The target is the phage virion morphogenesis protein of Nocardioides ginsengisoli.

Target sequence: MGMRISGVKTSADRLRAVAARASDPSPVINQLPRVFAEHVSKTFATNGASVAKPWHALTPQYRALKAKSGSPHTLVLTGRLKQSFAPGAPYNIDRRSKNRLVWGTKAPHARLHQIGSAGGQLPARPMLVVTPELRREVRRKVRAYIVEGRR

Starting minibinder sequence: QTLKLYGMQFPGDSKDNKKEVEKLIKELEKLKKETDDPEIKEYLKALKKMKKEYDKNPNPNGQYAFVIDV

Here is the predicted structure of the unmutated complex.
Amino acid sequence: MGMRISGVKTSADRLRAVAARASDPSPVINQLPRVFAEHVSKTFATNGASVAKPWHALTPQYRALKAKSGSPHTLVLTGRLKQSFAPGAPYNIDRRSKNRLVWGTKAPHARLHQIGSAGGQLPARPMLVVTPELRREVRRKVRAYIVEGRR
Amino acid sequence: QTLKLYGMQFPGDSKDNKKEVEKLIKELEKLKKETDDPEIKEYLKALKKMKKEYDKNPNPNGQYAFVIDV
Repeated sequence: MGMRISGVKTSADRLRAVAARASDPSPVINQLPRVFAEHVSKTFATNGASVAKPWHALTPQYRALKAKSGSPHTLVLTGRLKQSFAPGAPYNIDRRSKNRLVWGTKAPHARLHQIGSAGGQLPARPMLVVTPELRREVRRKVRAYIVEGRR
Repeated sequence: QTLKLYGMQFPGDSKDNKKEVEKLIKELEKLKKETDDPEIKEYLKALKKMKKEYDKNPNPNGQYAFVIDV
């Protein structure tokens, strides 16, 4: 337990901790579903504005119906799609490995919402948009864990 | 360190996807009886077309996800 050696041992221990976290980033992988869920929740709450892809209304008739009584289809279809991003939901995709996450939805109408219908009457209302802000937040969390060991 | 974040569209299981489309069609037919919402009509048209696609080519594109590789 020499004084000259303890400084070298401490630096080697820090380097080994960084290397260990880089080789198994599963603790930060386990945090990312929440980051994605919050990002998607904001997309739904702002009708796409938060990702610079504002969702279009279908028709003036739809606006009139919604203003009068609220739209039942909005509650059913959009609500089911939004719910599919919840942890443990029937259509949720949450596949984790040591260094990989696949997180999303297999809801049957997800395609129609994301890219619209062929023939054009259902507009695209993208829910899964990779933005610069999302990239920064994910990168920040990964770096904070690997470099600093922070949650 | 290299971090890759992207959106992915990928096929699902064709049998389960067809069943889920059929189930949603039934539910929207029921809702259509309760409302005159044109968006429900357009979803029904599109879902029935998707069902026909599953009959010919199982599950052309059914799932959407974020993918992150650390």

Every structure and outcome here is a computed prediction, not a laboratory measurement.

Here is the call for L3I+E42S in the binder: predicted binding is flat. In a binder loop, L3 rests against the target's V138 and V142, while isoleucine keeps V142 and meets R139 instead. On the binder's second helix, shortening E42 to serine gives up target Q121 but retains L122. Neither contact that is lost seems essential. The starting sequence remains the best design so far.

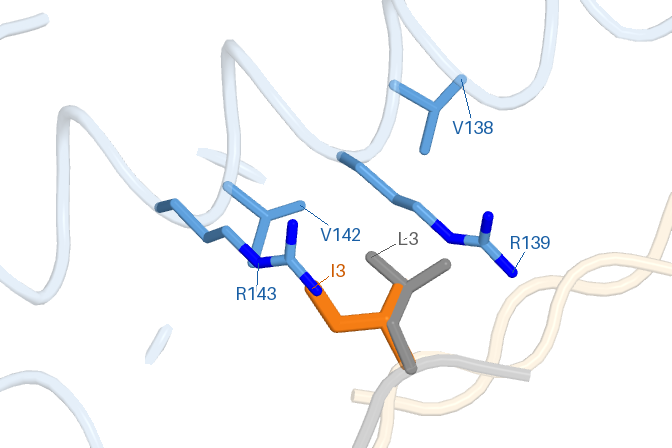
L3I near target V138, R139 and V142, with the old side chain gray, the new one orange and target residues blue. These views use one predicted model apiece and draw its polar contacts as dashes; the description keeps to bonds found in a majority of the models.

The binder bearing D37Y+Q63Y is predicted to perform like the best design so far. Its loop residue D37 hydrogen-bonds to target S71 and H73, whereas tyrosine leans on target Y62. On the binder's second strand, Y63 keeps glutamine's contacts with target I93 and K106 and adds V102. New aromatic contact may offset the lost hydrogen bonds. Neither swap is kept.

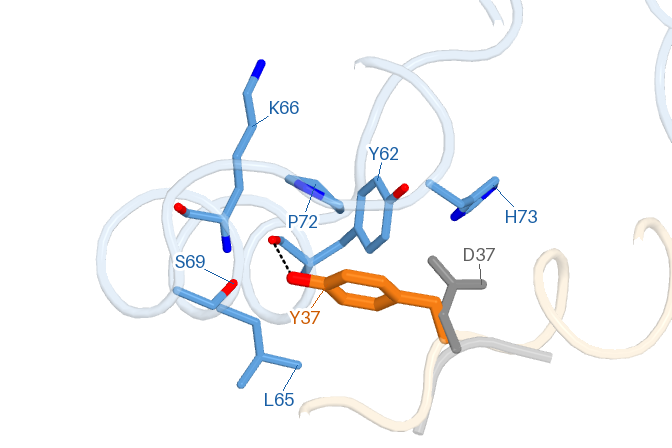
D37Y near target Y62 and H73, with the old binder laid onto the new pose.

N61P+Q63E in the binder: likely a better binder than the best design so far, by prediction. Binder N61 only grazes target R111, and proline there has no lasting contact. E63 stays against target I93 and trades K106 for a salt bridge with R95. Pairing opposite charges is a plausible source of the gain, though proline might also help by stiffening the loop before the strand. Both swaps are carried forward.

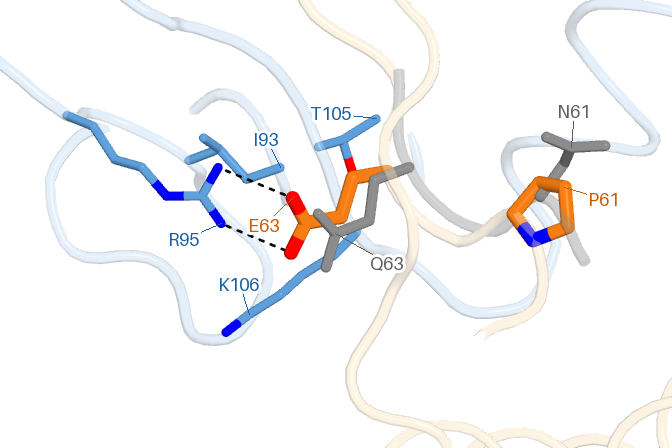
Q63E and N61P with target I93, R95, T105 and K106.

With I68M+V70Q, computed binding comes out stronger than for the best design so far. On the binder's second strand, M68 keeps the backbone hydrogen bond to target L101 and still nestles among L32, F36 and V138, though its packing with L101 goes. At the binder's tail, Q70 leaves valine's nonpolar partners, target P25, I29 and V142, to lie along N99, while binder L3 picks up P25. Flexible methionine may fit its pocket better, or a polar tail may let the ends settle more comfortably. Both swaps are kept.

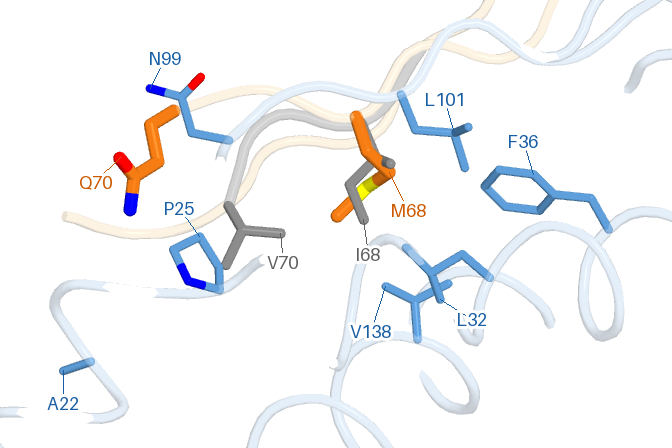
I68M and V70Q with target P25, L32, F36, N99, L101 and V138.

Here is the call for E27K+A46E: predicted binding is down. On the binder's first helix, E27 forms a salt bridge with target R80, and lysine puts a positive charge beside that arginine. On the second helix, E46 keeps alanine's contact with target L112 and reaches S117 and L122, bringing a charge up against two leucines. Either mismatch could account for the drop, and the pair is discarded.

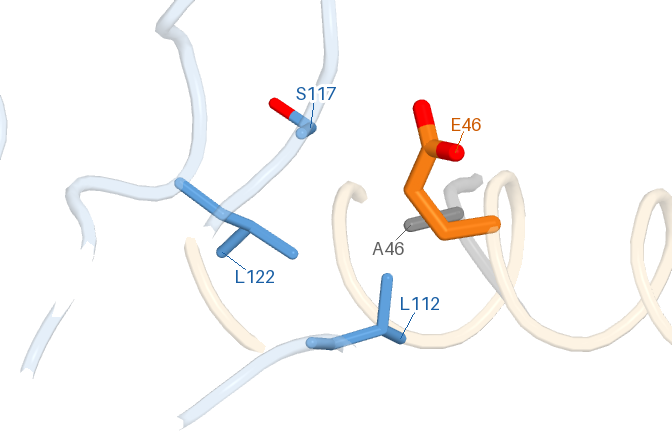
A46E beside target L112, S117 and L122.

The binder bearing E42A+Y64F is predicted to outperform the best design so far. A42 sheds glutamate's contacts with target L58 and Q121, including a hydrogen bond, and retains L122. On the binder's second strand, F64 preserves the backbone hydrogen bond to target T105, and its ring lies against A110 and R111, where tyrosine meets R111 and Q114. Losing the hydroxyl may seat the ring better, although the two swaps cannot be credited separately. Both are carried forward.

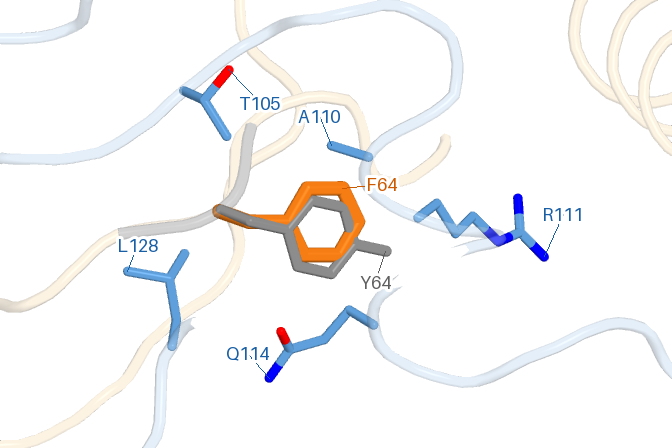
Y64F among target T105, A110, R111 and Q114.

Y43L+G62P in the binder: expected to bind far more poorly than the best design so far. From the binder's second helix, Y43 spans target L77, H109, L112 and L122, but leucine reaches only L77 and L122. Binder position 62, on the second strand, makes just glancing contact as either residue. The smaller side chain probably leaves a gap, and proline may forbid a backbone shape that glycine allows. Neither swap is kept.

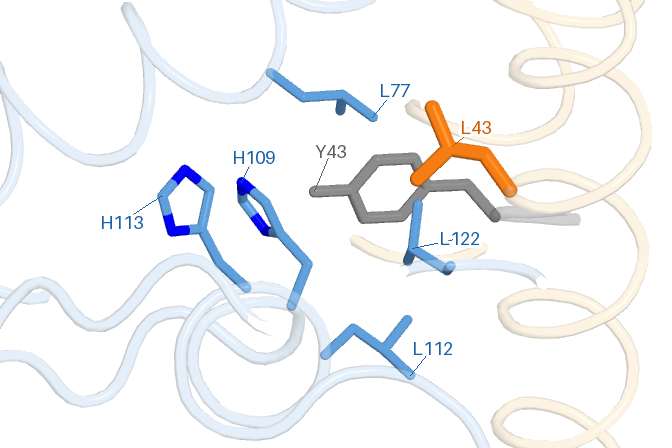
Y43L with target L77, H109, L112 and L122.

With L24D+E27D, modelled binding comes out much weaker than for the best design so far. Binder L24 sits against target L77, P108 and H109, and aspartate abandons these for T74. D27 keeps the negative charge but loses the salt bridge to target R80, presumably for lack of reach. Binder E20 also lets go of target Y91, and binder L28 of target L77, suggesting that the first helix is unseated. The design is set aside.

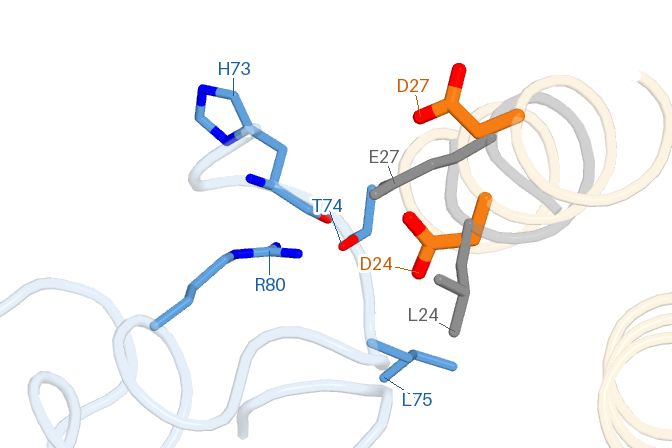
L24D and E27D near target T74 and R80, with the old binder laid onto the new pose.

Here is the call for L3S+M68L: computed binding is flat. Serine at binder position 3 gives up target P25 and only brushes R139 and V142. Binder L68 loses target L32 but holds V138 and the backbone bond to L101. Position 3 appears to contribute little, and leucine seems an adequate hydrophobic stand-in at 68. The best design so far is unchanged.

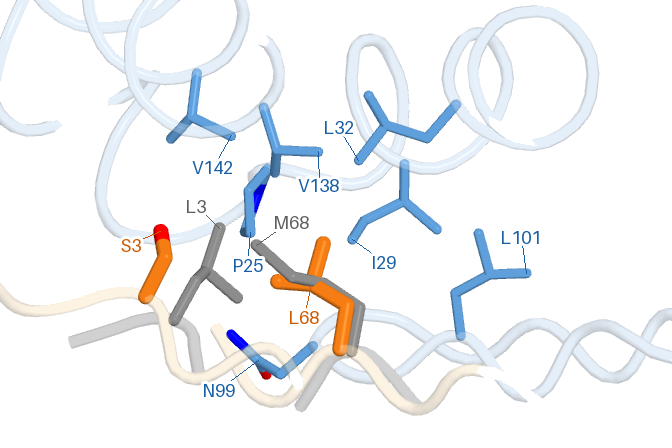
M68L and L3S with target P25, L32, L101, V138 and V142.

The binder bearing G62N+Q70L is predicted to underperform the best design so far by a wide margin. N62, like glycine, merely skims target T105 and K106. L70 keeps the backbone bond to target N99 and gains P25, V28, I29 and V142, while binder L3 loses P25. These contacts do not readily explain the drop. Both replacements of G62 occur in designs that fare much worse, so the backbone may need glycine there. Neither swap is adopted.

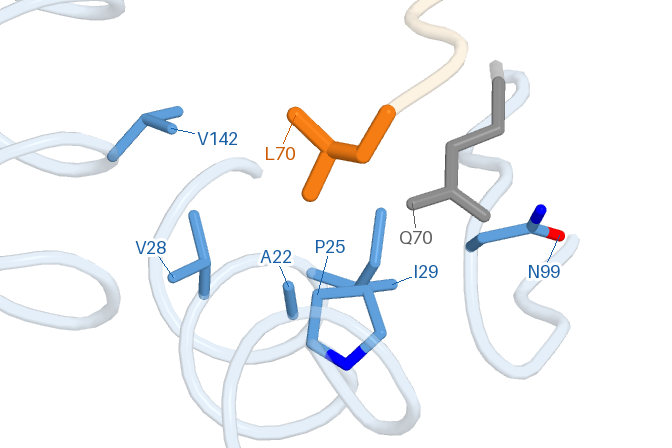
Q70L among target P25, V28, I29, N99 and V142.

T35I+F64L in the binder: likely a poorer binder than the best design so far, as modelled. The binder's loop residue T35 touches target H73, while isoleucine finds no steady partner. L64 keeps the backbone bond to target T105 and the contact with A110, but leaves R111 for Q114 and L128. The salt bridge from binder E53 to target R111 also disappears, hinting that the ring helps position this arginine. Both swaps are dropped.

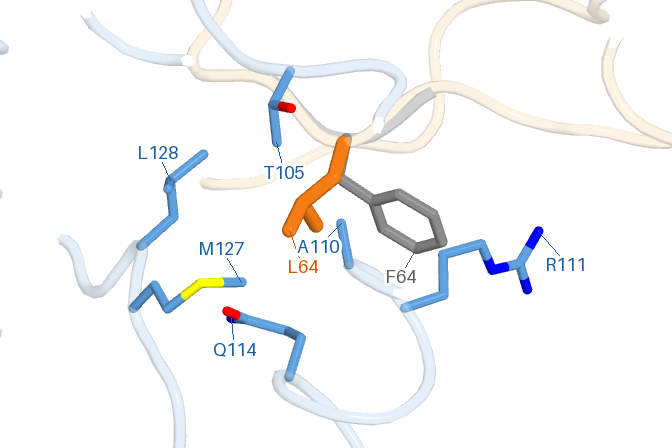
F64L with target T105, A110, R111, Q114 and L128.

With T35R+F64S, predicted binding comes out weaker than for the best design so far. R35 exchanges contact with target H73 for a hydrogen bond to the backbone of target G70. S64 retains the backbone bond to target T105 but loses A110 and R111, and binder E53 again loses its salt bridge. Backbone pairing alone apparently cannot make up for the missing ring, though R35 may share the blame. The pair is not kept.

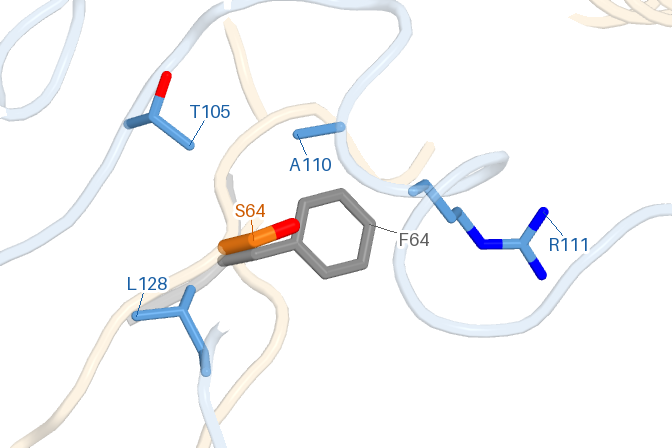
F64S beside target T105, A110 and R111.

Here is the call for F64V+F66Y: modelled binding is down. V64 keeps phenylalanine's partners and adds target Q114 and L128. Binder F66 pairs its backbone with target W103 and fills a largely hydrophobic pocket that includes F36, L128, V129, V130 and L134. Tyrosine stays there, losing target H39 and hydrogen-bonding to the backbone of V129. Burying a hydroxyl may cost more than that bond repays, or valine may be a poor substitute for a flat ring. Both phenylalanines stay.

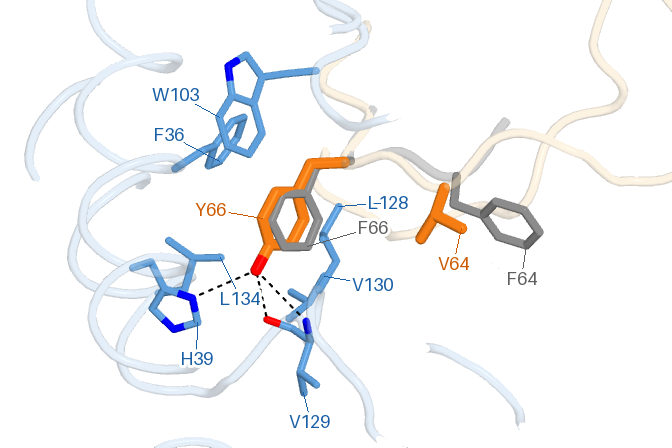
F66Y and F64V with target F36, H39, W103, L128 and V129.

The binder bearing L3W+A42Y is expected to perform like the best design so far. W3 adds target I29 to leucine's contact with P25, and Y42 adds target Q121 to alanine's contact with L122. Meanwhile, binder L24 slips off target L77. Small and large residues at both swapped positions have now given level results, which suggests that these sites are peripheral. Neither swap is carried forward.

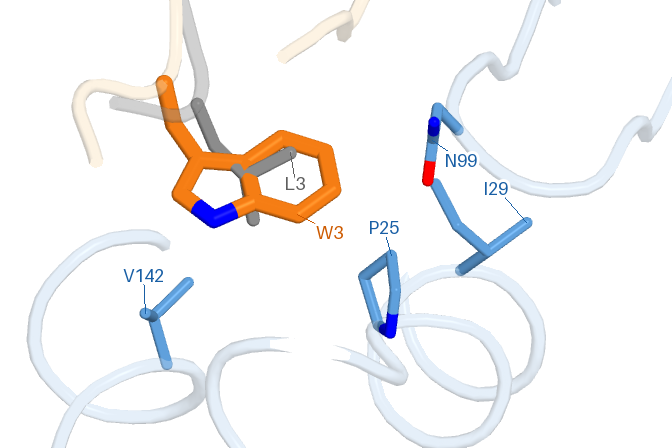
L3W near target P25 and I29.

E53T+E63N in the binder: predicted to be a poorer binder than the best design so far. T53, on the second helix, loses the salt bridge to target R111. N63 gives up target I93 and the bridge to R95, resting on K106 instead. Next door, binder F64 loses its backbone bond to target T105 and its contact with R111. Removing the charge pairs probably loosens this end of the strand, so the glutamates appear useful, and both stay.

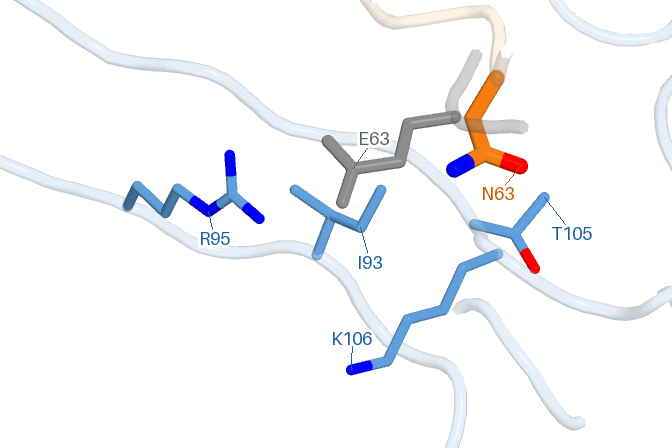
E63N with target I93, R95, T105 and K106.

With Q1F+I40D, computed binding comes out far weaker than for the best design so far. Binder Q1 hardly reaches target A22, whereas F1 settles on target I146, and binder L3 loses target P25. On the second helix, D40 still touches target H73, as isoleucine does, so the contacts alone say little. A reasonable inference is that aspartate pays heavily to shed water at a site suited to a nonpolar group. The design is discarded.

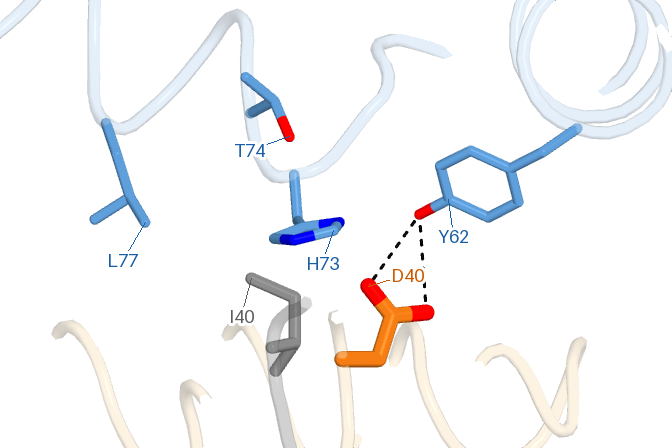
I40D near target Y62, H73, T74 and L77.

Here is the call for E27Q+M68S: predicted binding is sharply down. Q27 replaces the salt bridge to target R80 with a hydrogen bond. S68 maintains backbone pairing with target L101 but no longer reaches L32 or V138. Since isoleucine, methionine and leucine all serve at binder position 68, an emptied hydrophobic pocket is a likely cause, perhaps compounded by the lost charge. Neither swap is kept.

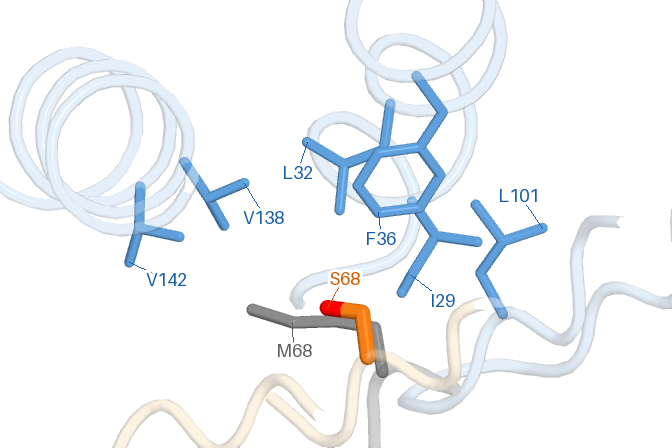
M68S among target L32, F36, L101 and V138.

The binder bearing E63K+V67I is predicted to underperform the best design so far. K63 still lies against target I93, but now faces R95 with a charge of the same sign. Further along the binder strand, I67 touches target V102 just as valine does. Repulsion in place of a salt bridge is therefore the likelier explanation. The binder keeps E63 and V67.

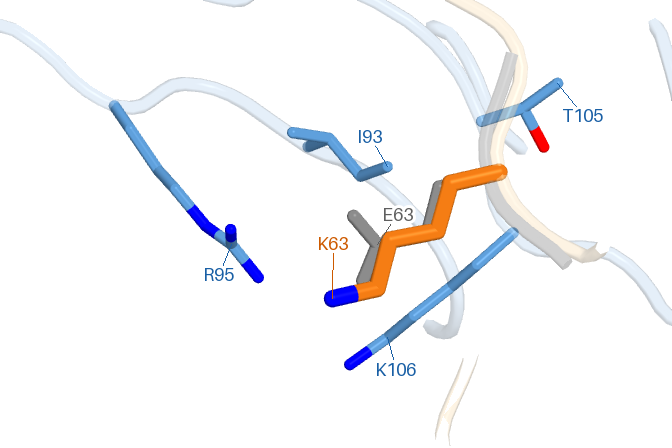
E63K beside target I93, R95 and K106.

A65S+D69N in the binder: likely a much poorer binder than the best design so far, by prediction. Binder position 65 has only faint contact around target V102 and W103, as either alanine or serine. Binder D69 lies along target R100 and forms a salt bridge with it, whereas asparagine loses R100 and just grazes N99. The missing charge pair is the most visible candidate, though a polar serine may also disturb the strand. Neither swap is adopted.

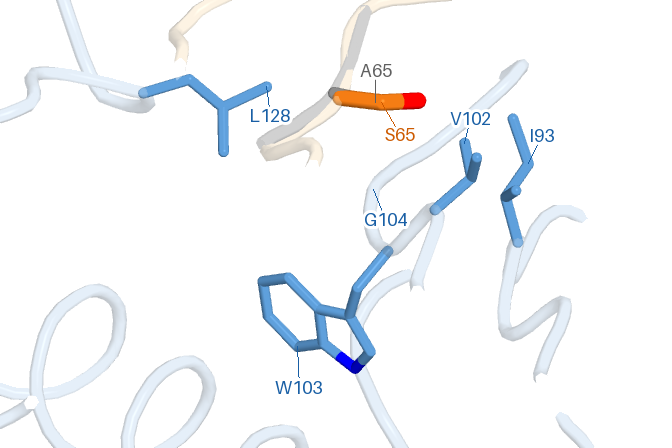
A65S near target V102, W103, G104 and L128.

The best design overall carries E42A+N61P+Q63E+Y64F+I68M+V70Q. It is predicted to bind far better than the start, and its interface is modelled with confidence.

Final sequence: QTLKLYGMQFPGDSKDNKKEVEKLIKELEKLKKETDDPEIKAYLKALKKMKKEYDKNPNPPGEFAFVMDQ

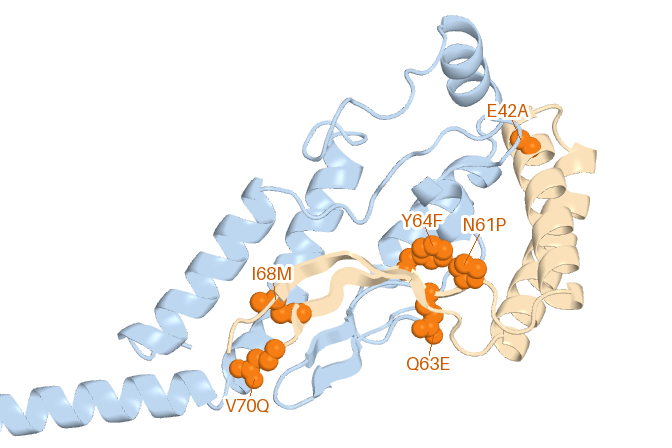
The whole final complex, with the target pale blue, the binder pale orange and the side chains that differ from the start as orange spheres.

What does this target want from a binder? The swaps come in pairs, so the preferences of single positions are inferred. The predictions favor a binder strand whose backbone pairs at positions 64, 66, 68 and 70 with target T105, W103, L101 and N99. Its favored side chains are phenylalanine at 64 against target A110 and R111, phenylalanine at 66 in the pocket around target F36 and W103, and methionine or a similarly bulky aliphatic residue at 68 near target V138. Proline at 61 and glycine at 62 lead into that strand, and glutamine at 70 follows it.

On the binder's helices, the predictions favor nonpolar L24 and I40 and aromatic Y43, which together cover target H73, L77, P108, H109, L112 and L122. They also favor acids opposite the target's arginines: binder E27 with R80, E53 with R111, E63 with R95 and D69 with R100. Binder positions 3 and 42 accept a range of sizes. The things to avoid are neutralizing or reversing those acids, shortening E27, putting charge on the helices' hydrophobic face, shrinking the side chains at 43, 64 or 68 so that they lose their rings or leave a gap, and replacing G62.